The target is Doc, the bacterial death on curing toxin.

Target sequence: MTVEPRFISWDDALVIHEDSLLNYGGRIGLPHPGHLESALDAPRNLYLYECHEDDDRPAIALLAAAYWVHLALAHAFADGNKRVGFSSAVLFLYTNGYELEIDPDEAYDLGIAVAEREIDRGRLAKRLEPSLTALED

Starting minibinder: EIRIRTIRIALIALFRGPFNPAGVRKLRRIIRRQAPDASEEERERLFRRVLRAYRRLREMLAKFDDTPD

Co-folded model of the target and the binder:
Amino acid sequence: MTVEPRFISWDDALVIHEDSLLNYGGRIGLPHPGHLESALDAPRNLYLYECHEDDDRPAIALLAAAYWVHLALAHAFADGNKRVGFSSAVLFLYTNGYELEIDPDEAYDLGIAVAEREIDRGRLAKRLEPSLTALED
Amino acid sequence: EIRIRTIRIALIALFRGPFNPAGVRKLRRIIRRQAPDASEEERERLFRRVLRAYRRLREMLAKFDDTPD
Repeated sequence: MTVEPRFISWDDALVIHEDSLLNYGGRIGLPHPGHLESALDAPRNLYLYECHEDDDRPAIALLAAAYWVHLALAHAFADGNKRVGFSSAVLFLYTNGYELEIDPDEAYDLGIAVAEREIDRGRLAKRLEPSLTALED
Repeated sequence: EIRIRTIRIALIALFRGPFNPAGVRKLRRIIRRQAPDASEEERERLFRRVLRAYRRLREMLAKFDDTPD
């Protein structure tokens, strides 16, 4: 990538989690804040040490997938971890100029596959990439 | 680039509060503050794009189950 992506912050994740509880219920709490820190660091570390792609689309897809997988599996929050993972990936995409065009049923199937460890970060990225649409003025 | 940043800030604002008519009015104020040099037409386009993005996200999130982690 030729421009550093804008990453999801700790505060972003907390806001997303609160929104998830407000709309879908669940227990309040962040019992494992270290897990949240590690999950949010993973996409930044991936960008710094493993992403040598000049093309933005495949790189952005991989970072979005990293947010989804790492947050969904971190179990940082008491409830809502699956939704936090997905919502963070979507926010990351918008923040970096992309919209994810995917059917709700497919998003759900992917979310289950992530939670059950049936799809890893790399395979998820390859699935997301063709569904990314650049935000145009 | 400024338009993308406005979209991010507006989406975060929708996450912080309940999605209702008052929240929608707050969204318009945020967009005006973040894109003061944009035309009213451009601000309305940004407003509709942000609302569409959030509604689509809510629709997808409604599919996710509440199975305990």

All structures and effects described here are predictions from a structural model, plausible but untested by experiment.

The first mutant is T67F, in the binder's C-terminal tail, where Thr67 only grazes the target's Lys82. Affinity is expected to stay about the same. Phe67 settles against Doc's Lys82, Tyr108, Gly111 and Ile112, but nearby polar contacts are reshuffled, perhaps cancelling the benefit. The starting design remains the parent sequence, the best so far and the basis for the next mutant.

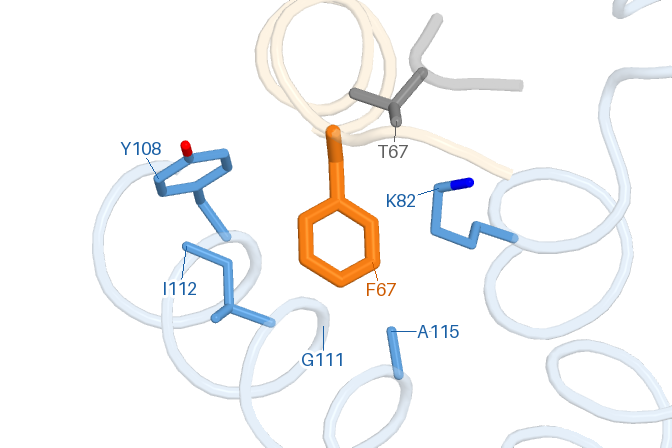
T67F, with the old binder laid onto the new pose, showing the old side chain in gray, the new in orange, and target Lys82, Tyr108, Gly111 and Ile112 in blue. Dashes in these pictures mark polar contacts in a single prediction; only those that persist from model to model count as bonds in the text.

R8K+T67F+D69N combines that mutation with changes to binder Arg8, which pairs with Doc's Asp12 and rests on its Thr95, and Asp69, which pairs with Doc's Lys82. No real change in affinity is expected. Lys8 preserves both contacts from helix 1, while neither new tail residue holds on to the target, suggesting that the tail's tip contributes little.

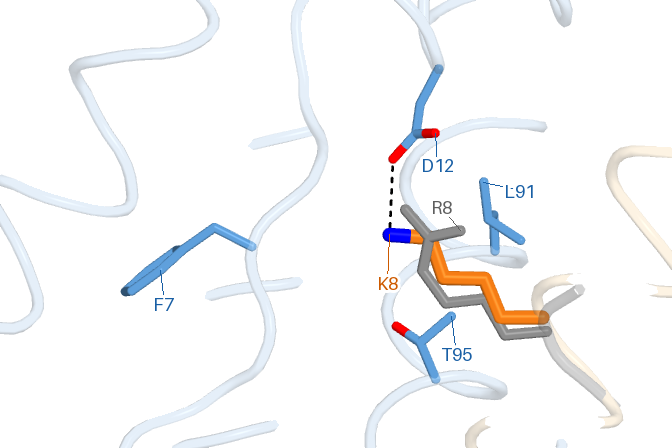
R8K beside target Asp12, Leu91 and Thr95.

R16F replaces the arginine at the end of helix 1, which lies against target Val15. It is expected to reduce affinity sharply. The binder can no longer be placed reliably, so there are no contacts to explain why.

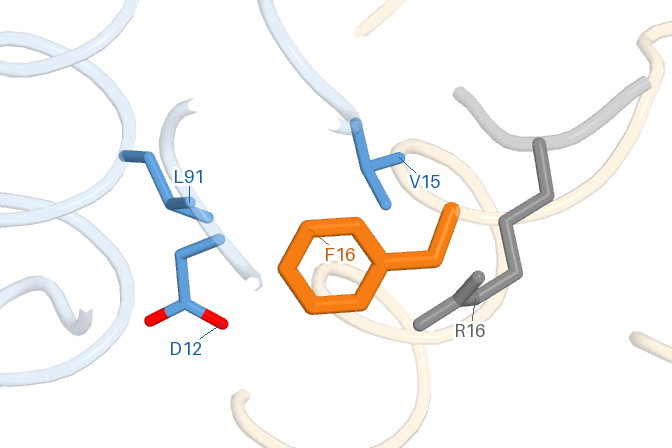
R16F with target Asp12, Val15 and Leu91.

In L11N, a helix 1 leucine resting on target Tyr94 becomes polar. This mutant is expected to reduce affinity. Asn11 merely brushes Doc's Leu91 and Thr95, and binder Arg3, Ile4 and Ile12 lose packing too. An amide probably suits this largely nonpolar patch poorly.

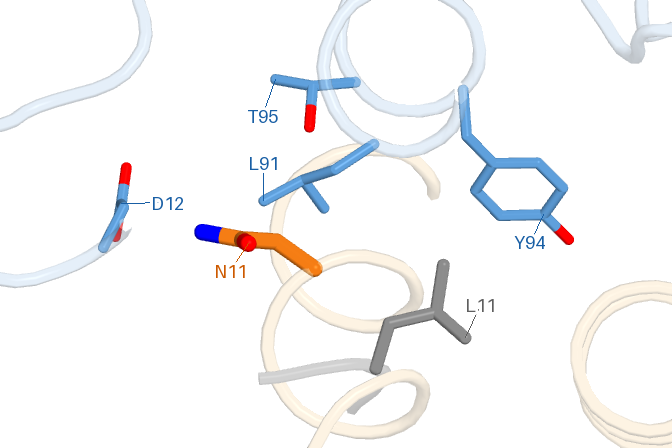
L11N near target Leu91, Tyr94 and Thr95.

R5Q alters a helix 1 arginine with no lasting target contact. Predicted affinity is essentially unchanged. Gln5 reaches Doc's Arg6 and the tail gains a backbone hydrogen bond, apparently to little effect.

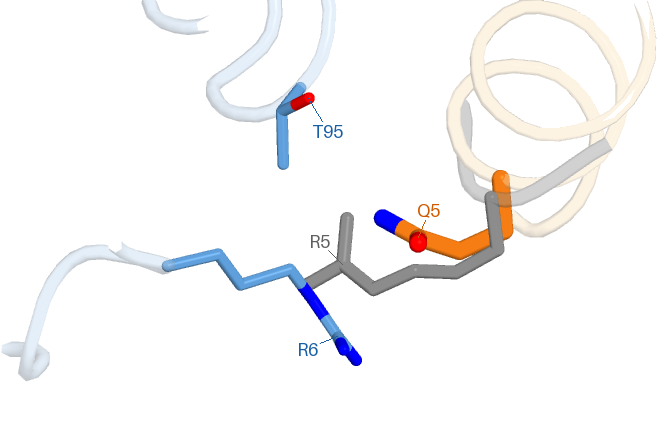
R5Q beside target Arg6 and Thr95.

F64N removes a ring just past helix 3 that nestles among target Lys82, Arg83, Phe86, Ala107, Tyr108 and Gly111. A large reduction in affinity is expected, and no convincing bound arrangement emerges. Asparagine is presumably too small and polar to fill this pocket.

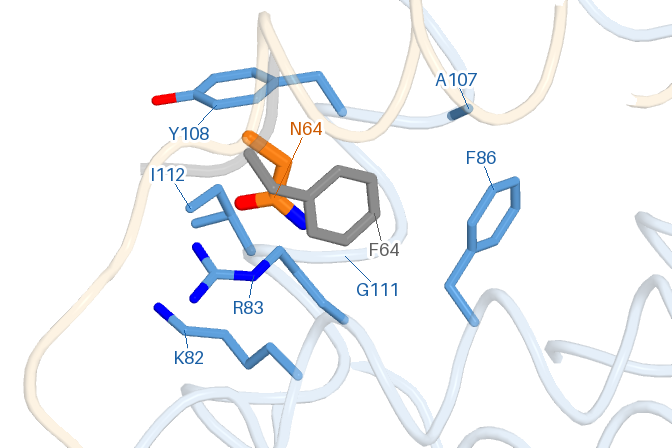
F64N among target Lys82, Arg83, Phe86 and Tyr108.

A53Q+M60W+A62S changes helix 3, where Ala53 touches target Tyr94, Met60 lies on target Phe86, Pro104 and Ala107, and Ala62 skims target Tyr24. The combination is expected to enhance affinity and becomes the parent sequence. Trp60 keeps methionine's partners, adds Doc's Val90, Leu100 and Ile102, and hydrogen bonds to the Ile102 backbone. Gln53 adds a hydrogen bond to target Glu99, while Ser62 stays peripheral. An indole seems well suited to a hydrophobic hollow edged by exposed backbone, though no mutant separates its contribution from the others.

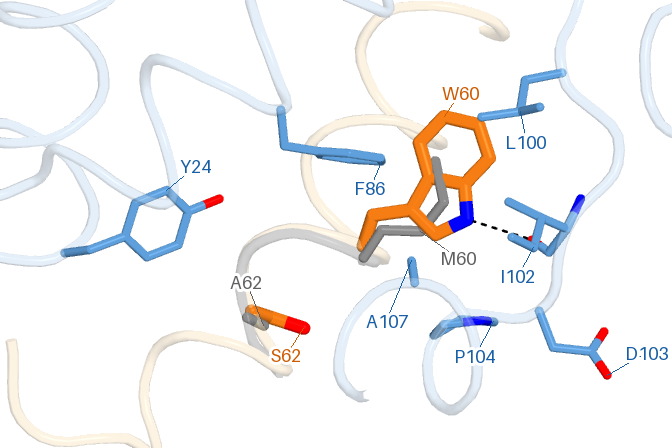
M60W and A62S with target Tyr24, Phe86, Leu100, Ile102 and Pro104.

I4L moves a methyl branch at the start of helix 1, where Ile4 sits on target Thr95. This is expected to enhance affinity greatly, and the mutation joins the parent sequence. Leu4 lies against Doc's Asn96 and Gly97, and binder Arg49 gains a hydrogen bond to the backbone of target Glu136. Leucine's shape may fit the end of this target helix better, although the modest contact changes hardly explain so large an effect.

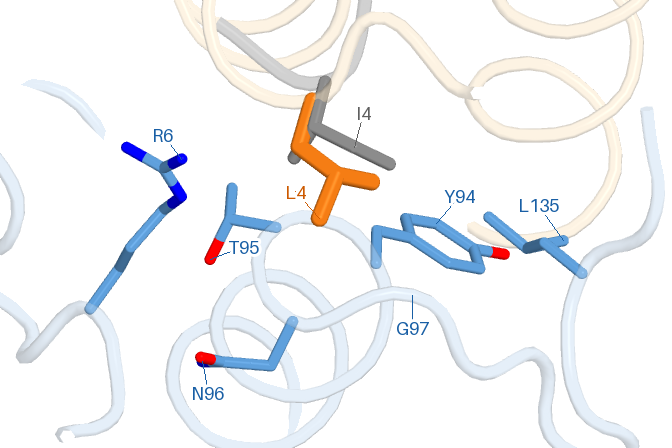
I4L beside target Thr95, Asn96 and Gly97.

A13L+G17N+D69N alters helix 1, the following loop and the tail, at positions that now have no steady target contact. Affinity is expected to fall steeply. Leu13 and Asn17 stay off the target, and Asn69 only grazes it. The contacts do not explain the loss, which might arise within the binder's own fold.

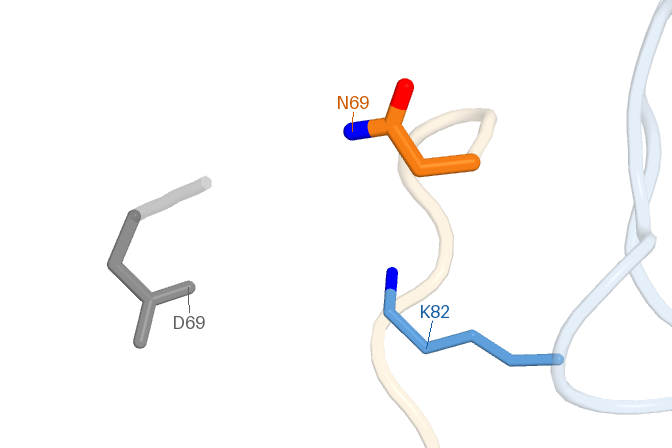
D69N near target Lys82, with the old binder laid onto the new pose.

R8A+R49Y+Q53L replaces three polar binder residues: Arg8, paired with Doc's Asp12; Arg49, bonded to its Glu136 backbone; and Gln53, which engages its Tyr94 and Glu99. The mutant is expected to reduce affinity substantially. Tyr49 finds target Glu99 and Leu135, but Ala8 loses the salt bridge and Leu53 keeps only its packing. The lost polar links probably outweigh the new contacts.

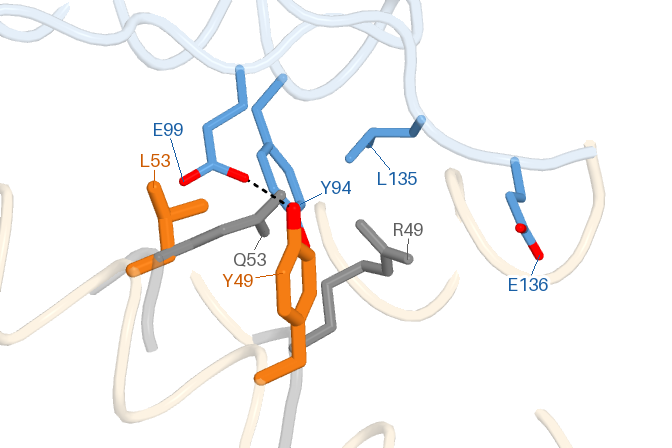
R49Y and Q53L with target Tyr94, Glu99, Leu135 and Glu136.

T67F returns on the current parent sequence, in which Thr67 has no stable target partner. Here it is expected to reduce affinity markedly. Phe67 barely reaches Doc's Lys82, and binder Phe64 trades target Tyr108 for Gly111. Since this mutation was neutral earlier, its effect seems to depend on how the rest of the binder seats the tail.

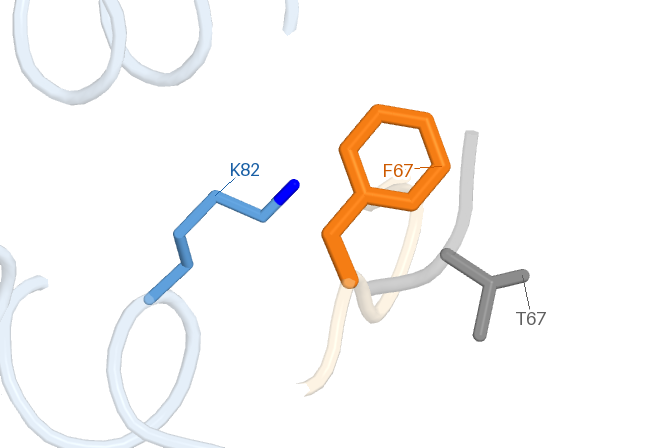
T67F beside target Lys82.

F64K puts a charge where the binder's ring meets target Lys82, Arg83, Phe86, Ala107 and Tyr108. Expected affinity drops drastically, and the binder's placement becomes uncertain. Repulsion from Doc's basic residues may contribute, but the similar result with asparagine points to loss of the ring.

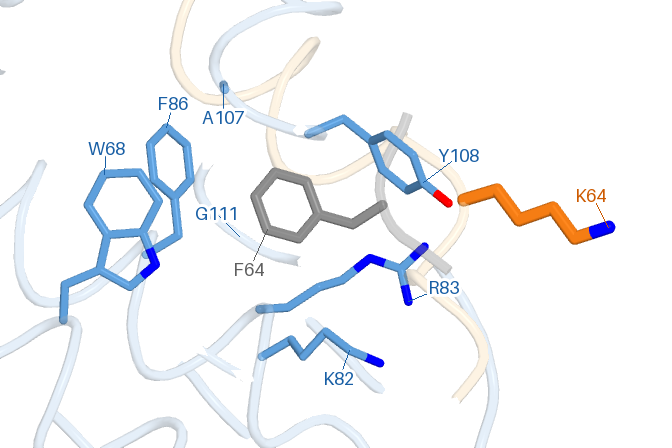
F64K laid onto the earlier design's pose, among target Lys82, Arg83, Phe86 and Tyr108.

L4M+L11V+L14M exchanges three helix 1 leucines, which respectively touch Doc's Asn96 and Gly97, cover its Leu91 and Tyr94, and skim its Asp19. Together they are expected to reduce affinity strongly. Met4 shifts to target Thr95, while Val11 and Met14 keep the same partners, and binder Phe15 loses target Ile16 and Leu91. Shape seems to matter here as well as hydrophobicity.

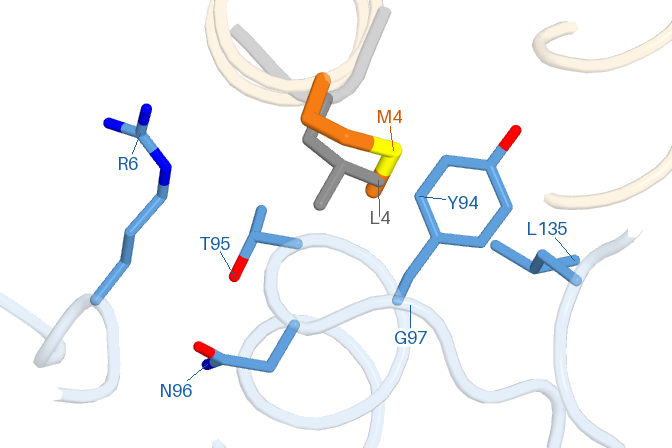
L4M near target Thr95, Asn96 and Gly97.

Y54R+R56H+E59M affects helix 3, where Tyr54 hydrogen bonds to Doc's Asp19, Arg56 bonds to its Ile102 backbone, and Glu59 leans on its Pro104. A severe reduction in affinity is expected. Without a dependable model of the complex, the loss cannot be traced to any one mutation.

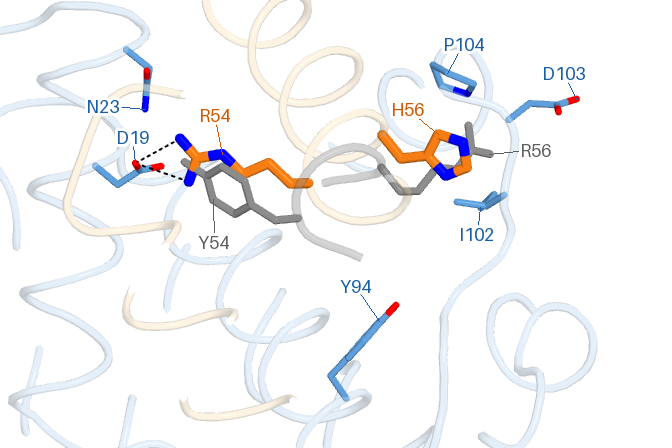
Y54R and R56H with target Asp19, Asn23, Tyr94 and Ile102.

L4F+R8M+F15L changes the leucine on target Asn96 and Gly97, the arginine paired with target Asp12, and the ring spanning target Val15, Ile16, Asp19 and Leu91. It is expected to reduce affinity by a wide margin. Phe4 moves to Doc's Leu135, while Met8 and Leu15 scarcely touch the target, suggesting that helix 1 loses much of its grip.

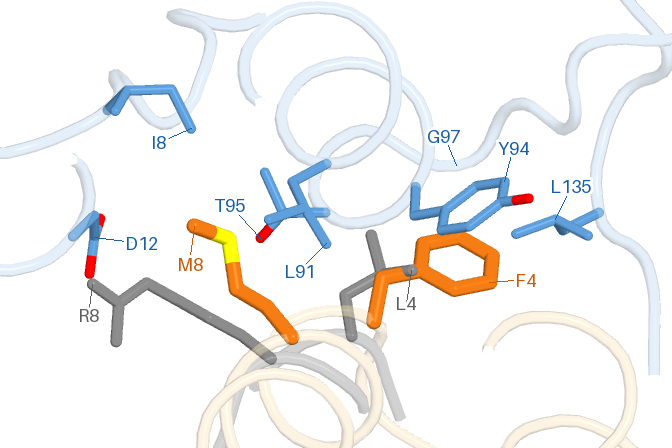
L4F and R8M with target Asp12, Leu91, Thr95 and Leu135.

In L14F+S62D+D65S, the outgoing Leu14 and Ser62 lightly touch Doc's Asp19 and Tyr24, respectively, and Asp65 makes a backbone hydrogen bond with its Lys82. Much lower affinity is expected. Asp62 and Ser65 both engage target Tyr24, and Phe14 finds no steady partner. Meanwhile target Arg83 loses its hydrogen bond with binder Leu61 and its salt bridge with binder Asp66, which may be the greater cost.

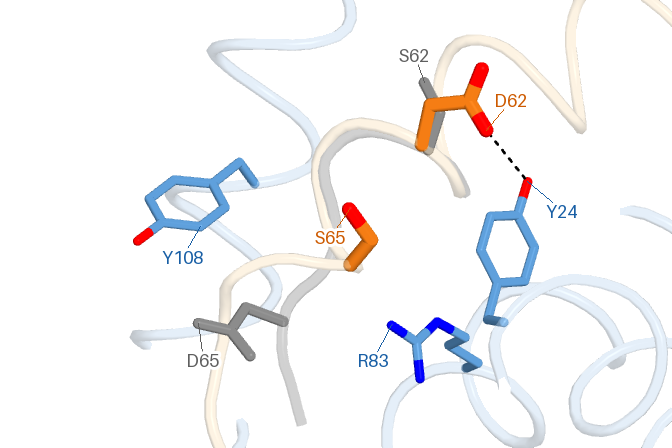
S62D and D65S near target Tyr24, Arg83 and Tyr108.

R8N changes only the arginine that pairs with Doc's Asp12 and rests on its Thr95. This is expected to reduce affinity considerably. Asn8 still touches Thr95, but the salt bridge disappears and binder Phe15 slips off target Leu91. Lysine was tolerated in an earlier combination, whereas every mutant with a neutral residue here fares badly, so positive charge is probably what counts.

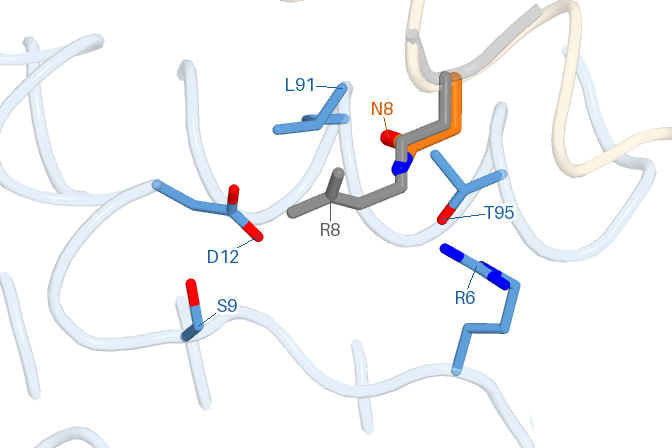
R8N beside target Asp12, Leu91 and Thr95.

The best design overall is I4L+A53Q+M60W+A62S, which is expected to enhance affinity greatly over the start.

Final sequence: EIRLRTIRIALIALFRGPFNPAGVRKLRRIIRRQAPDASEEERERLFRRVLRQYRRLREWLSKFDDTPD

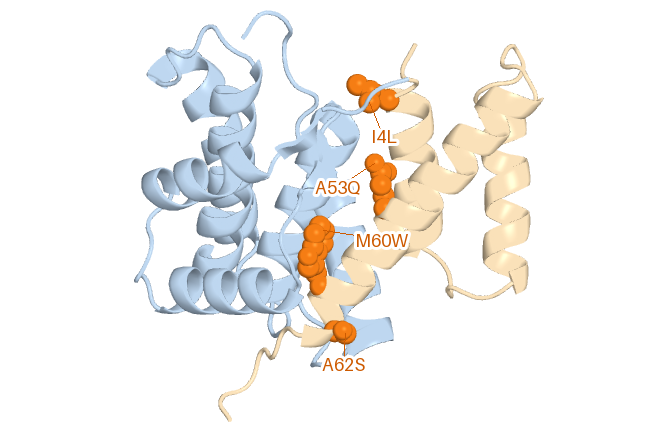
The final complex, with the target in pale blue, the binder in pale orange and side chains that differ from the start as orange spheres.

The predictions favor a binder that grips Doc with two helices and the start of a tail. On helix 1, they prefer leucine at position 4 against target Asn96 and Gly97, a positive charge at 8 for target Asp12, leucine at 11 over target Leu91 and Tyr94, and arginine over phenylalanine at 16. In the tail, Phe64 should fill the pocket beside target Phe86 and Tyr108. Support for the remaining positions comes only from combined mutations: Phe15 across target Val15 and Ile16, Trp60 in the hollow by target Ile102, and hydrogen bond donors at 53 and 54 for target Glu99 and Asp19.

The predictions argue against polar replacements at binder positions 11 and 64, neutralizing position 8, and adding bulk at 67. Extra contacts at the edge of the interface are not expected to help if they unsettle those at its center.